User: The target is PTS sugar transporter subunit IIA: MFELFKKSKKVDMNIYSPVDGYCEAITKCSDGVFSSKMMGDGFLIQPTENIIKSTCDGEIQMIFPSKHAVGIKMKDGLEVMIHIGIDTVKLNGQGFKQLIKPNTKVQIGTPLIELDMDYLQSQDIDLSVIVVMSNEVNGSYQIENLNKKVEAGMRIIKRE
The starting binder is a nanobody: EVQLVESGGGLVQAGDSLRLSCTASGRIFSFPLMAWFRQAPGKEREFVSVIGRSGGKTDYADSVRGRFSISADSAKNTVYLQMNSLKPEDTAVYYCAVIPPPHRRGSELYGEIYHWGQGTQVTVSS

Advisor: All structures and binding outcomes here are computed predictions, with no measurements behind them.

User: Binder Ser54, in CDR2, rests against target Ser134 and Asn135. Would p.Ser54Thr help or hurt the predicted interaction?

Advisor: Hurt. The variant has no reliable modelled position on the target, so contacts cannot explain why. The starting design remains the parent, on which the next trial builds.

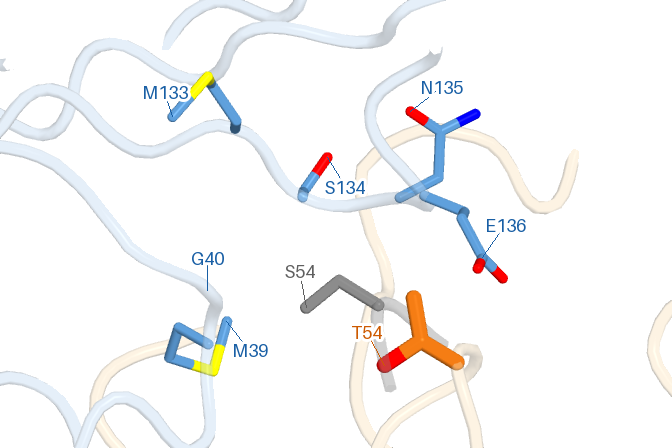
The p.Ser54Thr site near target Ser134 and Asn135, with the old side chain gray, the new one orange and target residues blue. The close-ups each come from a single predicted structure, whose polar contacts are dashed; the description keeps to bonds found in a majority of the models.

User: In CDR3, binder Pro101 touches target Phe64, Met81 and His83. What does p.Pro101Lys, together with p.Ser54Gly, do to predicted affinity?

Advisor: It lowers it, and the parent stays. The binding geometry is uncertain. Lysine may bring charge into a largely nonpolar patch, and glycine may loosen CDR2, but their effects cannot be separated.

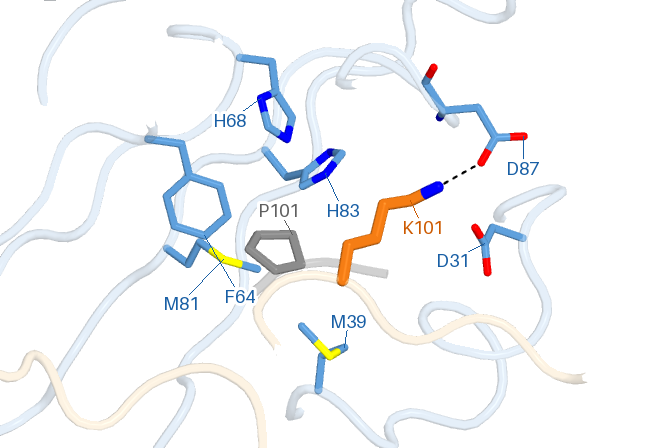
The p.Pro101Lys site near target Phe64, Met81 and His83.

User: Also in CDR3, Arg104 meets target Asp31 and Ile86, while binder Ile113 has no lasting contact. With p.Arg104Tyr and p.Ile113Tyr, is predicted binding up, down or flat?

Advisor: Up, and both enter the parent. Tyr104 lies against target Val33, while binder Tyr113 reaches target Pro65 and Val89 and hydrogen-bonds to Ser66. The rings plausibly cover more nonpolar surface, though neither replacement can be credited alone.

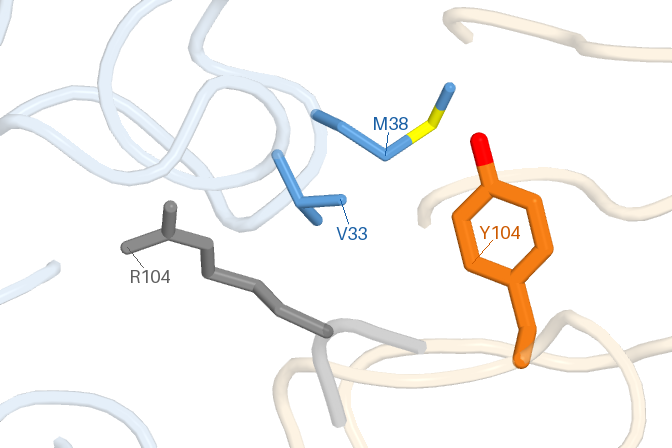
The p.Arg104Tyr site near target Val33 and Met38, with the old binder laid onto the new pose.

User: Is complex formation favoured or disfavoured by p.Tyr104Ile, which replaces the ring lying on target Val33?

Advisor: Disfavoured, in the prediction, so tyrosine stays. Isoleucine only grazes Val33, and binder Pro32 loses target Met81 and Ser134. A shorter, branched side chain probably cannot match the ring's reach.

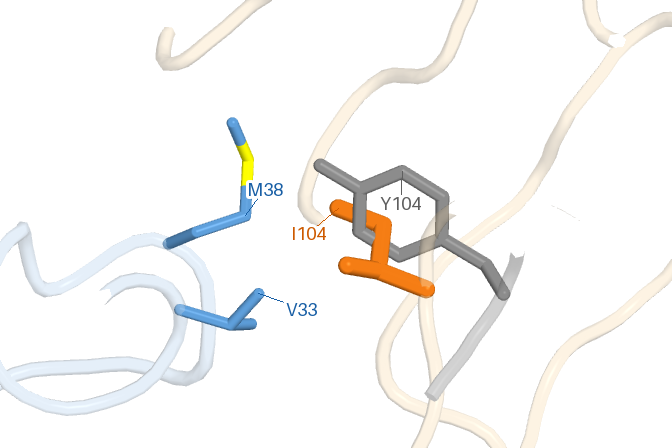
The p.Tyr104Ile site near target Val33 and Met38.

User: Binder Lys57, in CDR2, lies along target Ser36, Lys37 and Met38. Does p.Lys57Tyr favour or disfavour binding?

Advisor: It strongly disfavours predicted binding, and the parent is kept. No dependable arrangement of the complex emerges. A rigid ring may be too bulky where flexible lysine fits, but there are no contacts to confirm this.

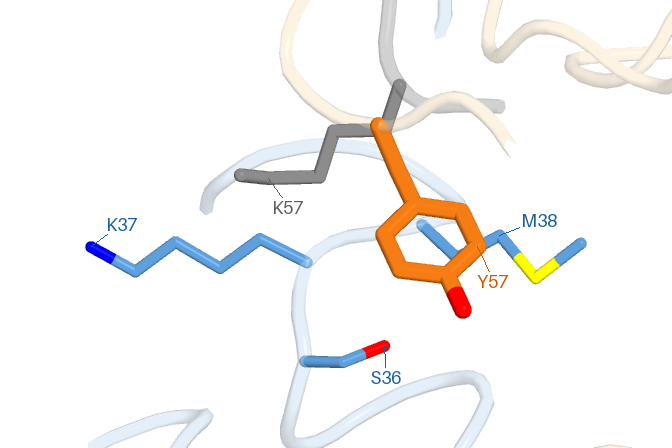
The p.Lys57Tyr site near target Ser36, Lys37 and Met38.

User: Binder Gly52, in CDR2, just brushes target Met38. Would p.Gly52Ala help or hurt?

Advisor: It is predicted to hurt, so glycine stays. Alanine makes fuller contact with Met38, but binder Ser54 loses its hydrogen bond to the target's Met133 backbone, and binder Pro32 and Ser54 both leave target Ser134. The added methyl may nudge the loop out of place.

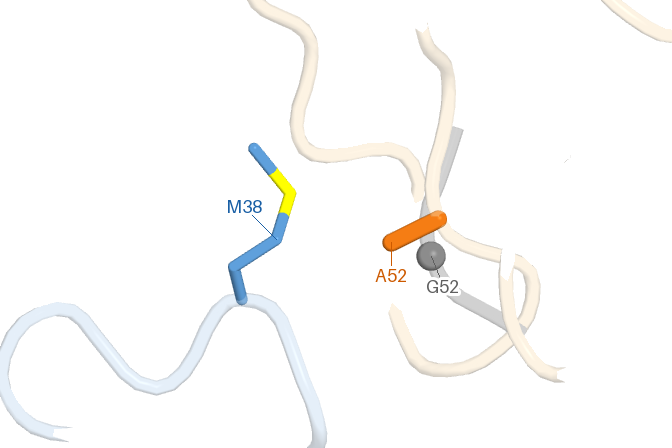
The p.Gly52Ala site beside target Met38.

User: Back at the binder tyrosine on target Val33, what does p.Tyr104Phe do to affinity?

Advisor: Nothing meaningful; predicted affinity holds steady, and the parent keeps tyrosine. Phenylalanine also sits on Val33. Taken with the isoleucine trial, this suggests that the ring matters and the hydroxyl is dispensable.

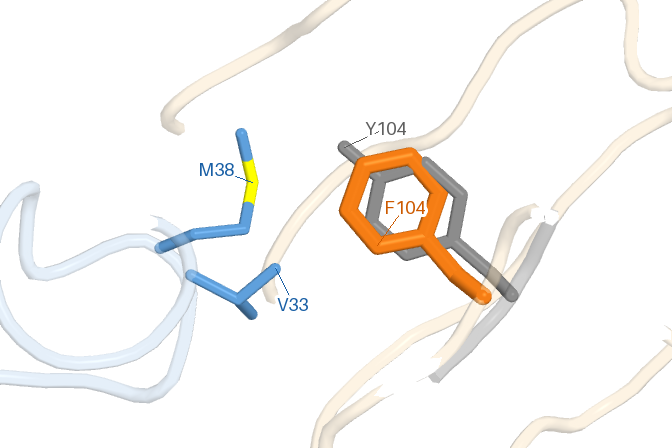
The p.Tyr104Phe site near target Val33 and Met38.

User: In the current parent, Ser54 hydrogen-bonds to the backbone of target Met133 and Asn135 and touches Ser134 and Asn135. Does p.Ser54Thr on this background send binding up, down or leave it flat?

Advisor: Down, as modelled, so serine stays. Threonine still touches Asn135 but makes neither hydrogen bond. Its extra methyl probably keeps the hydroxyl from lining up with the target backbone.

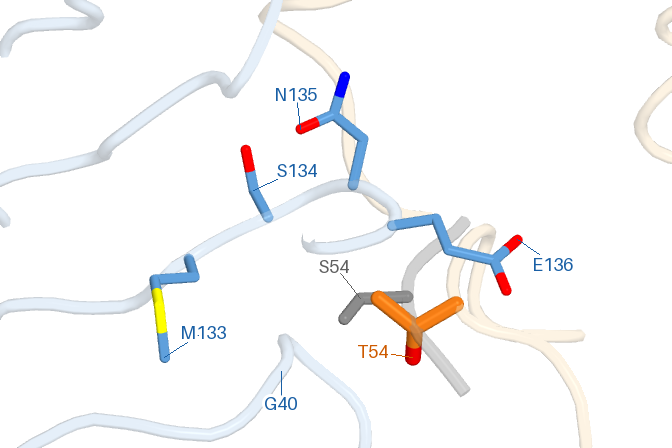
The p.Ser54Thr site near target Met133, Ser134 and Asn135.

User: Binder Arg53, in CDR2, forms a salt bridge with target Glu79. Is complex formation favoured or disfavoured by p.Arg53Thr?

Advisor: It is predicted to be disfavoured, and arginine is retained. Threonine only skims target Ser134, the salt bridge disappears, and binder Ser54 loses its bond to target Met133. Pairing with Glu79 seems to need a long, positive side chain.

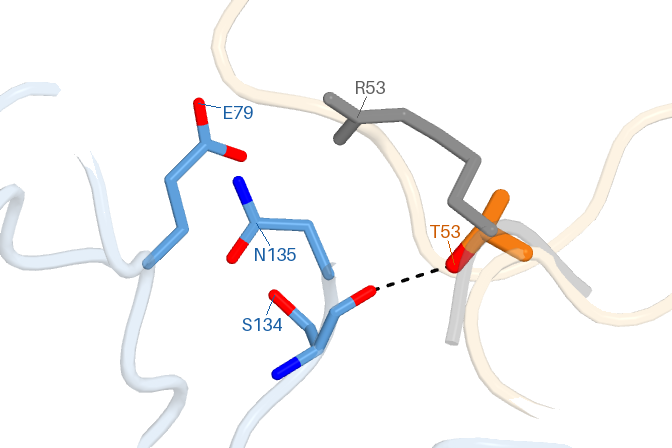
The p.Arg53Thr site near target Glu79, Ser134 and Asn135.

User: In CDR1, Arg27 hydrogen-bonds to target Asn103 and the Gln61 backbone, while binder Leu33 sits on target Met38 and Met39. Comment on whether p.Arg27Gln with p.Leu33Ile favours or disfavours binding.

Advisor: The pair disfavours predicted binding, and neither is kept. Gln27 makes only glancing contact with target Gln61 and Met62, whereas binder Ile33 retains both methionines. The lost hydrogen bonds could be responsible, but so could isoleucine's different branching.

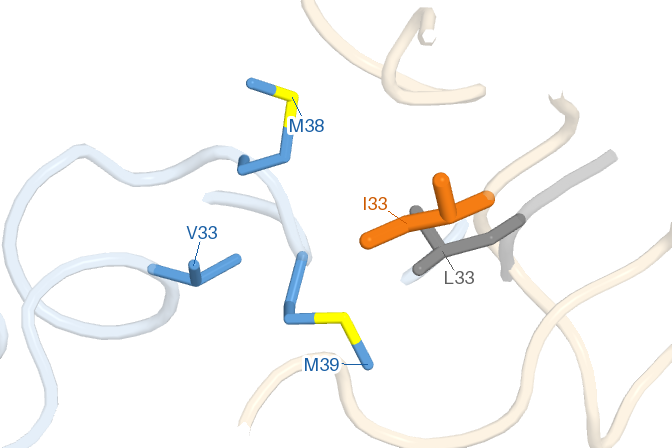
The p.Leu33Ile site near target Val33, Met38 and Met39.

User: Binder Pro101 now contacts target Phe34, Met39, Phe64, Met81 and His83. Would p.Pro101Gly help or hurt?

Advisor: It helps greatly in the prediction and joins the parent. Glycine itself hardly reaches Met39, but contacts appear elsewhere: binder Val50, Leu109 and Tyr110 meet target Met38, Asp87 and Phe64, respectively. Removing the rigid ring may let CDR3 settle more closely, so even a residue with many contacts can hold its neighbours back.

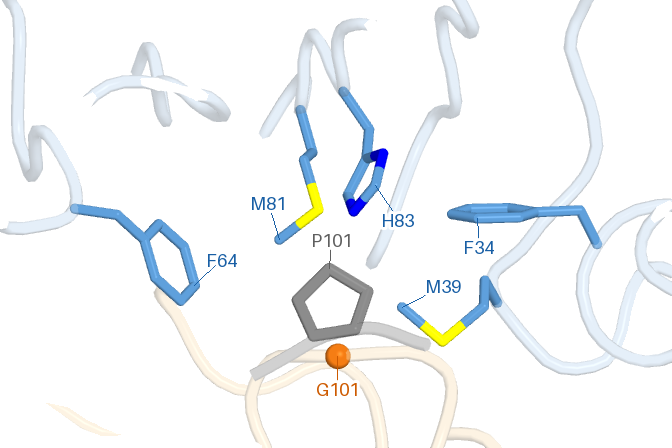
The p.Pro101Gly site near target Phe34, Met39, Phe64, Met81 and His83.

User: Next door, binder Pro100 leans on target Phe64. What does p.Pro100Gly do to affinity?

Advisor: It lowers predicted affinity sharply, so this proline stays. Glycine has no persistent target contact, and CDR1 shifts, gaining some contacts but losing hydrogen bonds to target Gln61 and Glu79. Pro100 probably supplies both nonpolar contact and stiffness, and consecutive glycines may leave the loop too mobile.

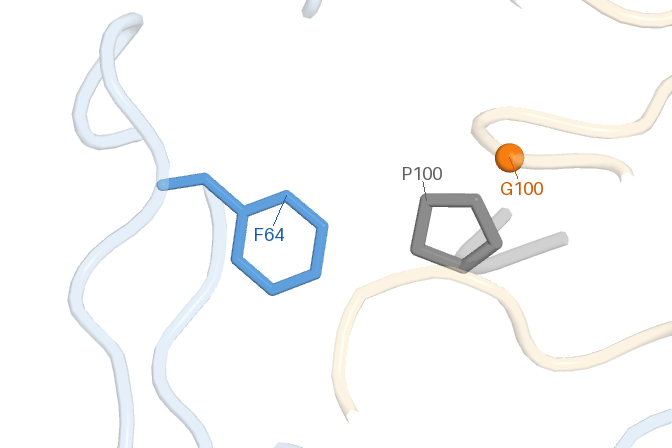
The p.Pro100Gly site beside target Phe64.

User: Binder Pro32, in CDR1, nestles against target Met39, Met81 and Ser134. Up, down or flat: how does p.Pro32Ser affect predicted binding?

Advisor: Far down, and the parent stands. Serine keeps no stable hold on the target, and binder Ser54 loses its bond to target Met133. A small polar side chain is probably a poor substitute for proline's ring against the methionines.

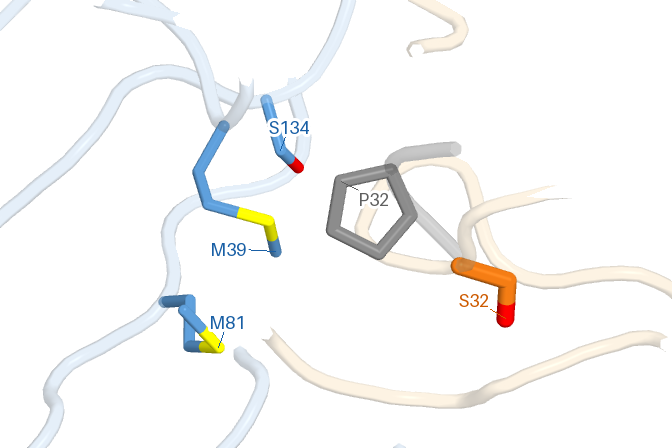
The p.Pro32Ser site near target Met39, Met81 and Ser134.

User: Binder Ser30, in CDR1, touches target Met62 and hydrogen-bonds through its own backbone to target Glu79. Binder Leu33 still meets target Met38 and Met39. Is complex formation favoured or disfavoured by p.Ser30Asp with p.Leu33Ile?

Advisor: Strongly disfavoured, as computed, so neither is adopted. The variant cannot be placed on the target with confidence. Aspartate might repel Glu79, but p.Leu33Ile has not been tried alone and could contribute too.

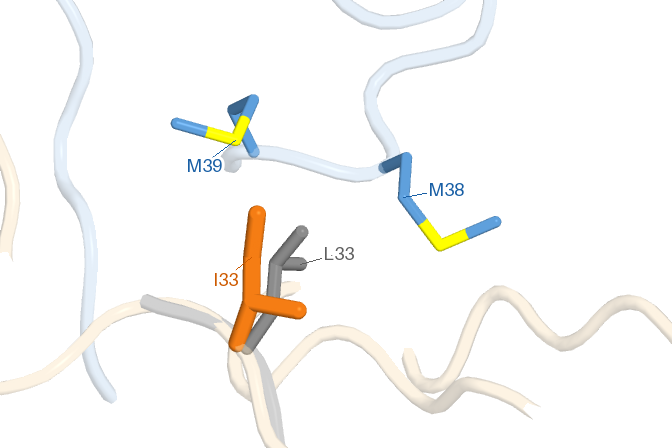
The p.Leu33Ile site near target Met38 and Met39, with the variant laid onto the parent's pose.

User: Binder Lys57 now touches target Lys37 and Met38. Does p.Lys57Val favour or disfavour binding?

Advisor: It favours predicted binding and is carried forward. Valine contacts just Met38, which binder Tyr104 now reaches as well. A compact nonpolar side chain seems to suit this spot better than long, charged lysine or bulky tyrosine.

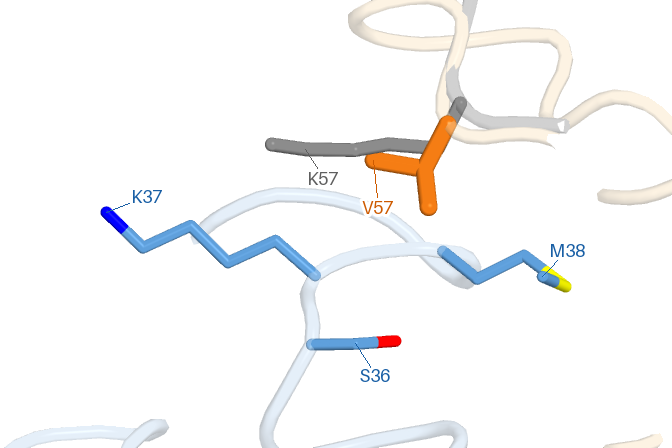
The p.Lys57Val site near target Ser36, Lys37 and Met38.

User: Which design is best overall?

Advisor: The one carrying p.Lys57Val, p.Pro101Gly, p.Arg104Tyr and p.Ile113Tyr, whose interface is confidently modelled and predicted to be far better than the starting one. Its sequence is: EVQLVESGGGLVQAGDSLRLSCTASGRIFSFPLMAWFRQAPGKEREFVSVIGRSGGVTDYADSVRGRFSISADSAKNTVYLQMNSLKPEDTAVYYCAVIPGPHYRGSELYGEYYHWGQGTQVTVSS

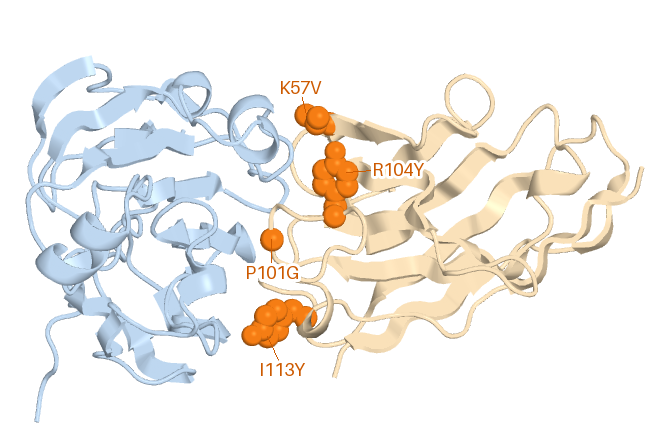
The whole final complex, with the target pale blue, the binder pale orange and side chains that differ from the start as orange spheres.

User: What does this target want from a binder?

Advisor: The predictions favour nonpolar cover for target Val33, Met38, Met39, Phe64 and Met81. On the binder, that means prolines at 32 and 100, compact valine at 57 and an aromatic ring at 104, with Leu33, Val50 and Pro102 adding contact. Glycine at 101 appears to let binder Leu109 and Tyr110 engage more fully. Binder Tyr113 lies on target Phe64 and Pro65, though its separate contribution is untested.

They also favour precise polar anchors: binder Arg53 paired with target Glu79, and small Ser54 on the binder bonded to the backbone of target Met133 and Asn135. In the final model, binder Tyr110 also hydrogen-bonds to target His68 and His83, and binder His103 to target Asp87.

The predictions argue against extra methyl groups at binder positions 52 and 54, a short neutral residue at 53, tyrosine at 57, isoleucine at 104, and giving up Pro32 or Pro100. Glutamine at 27, aspartate at 30, isoleucine at 33, glycine at 54 and lysine at 101 also look unfavourable, but that evidence comes only from paired replacements.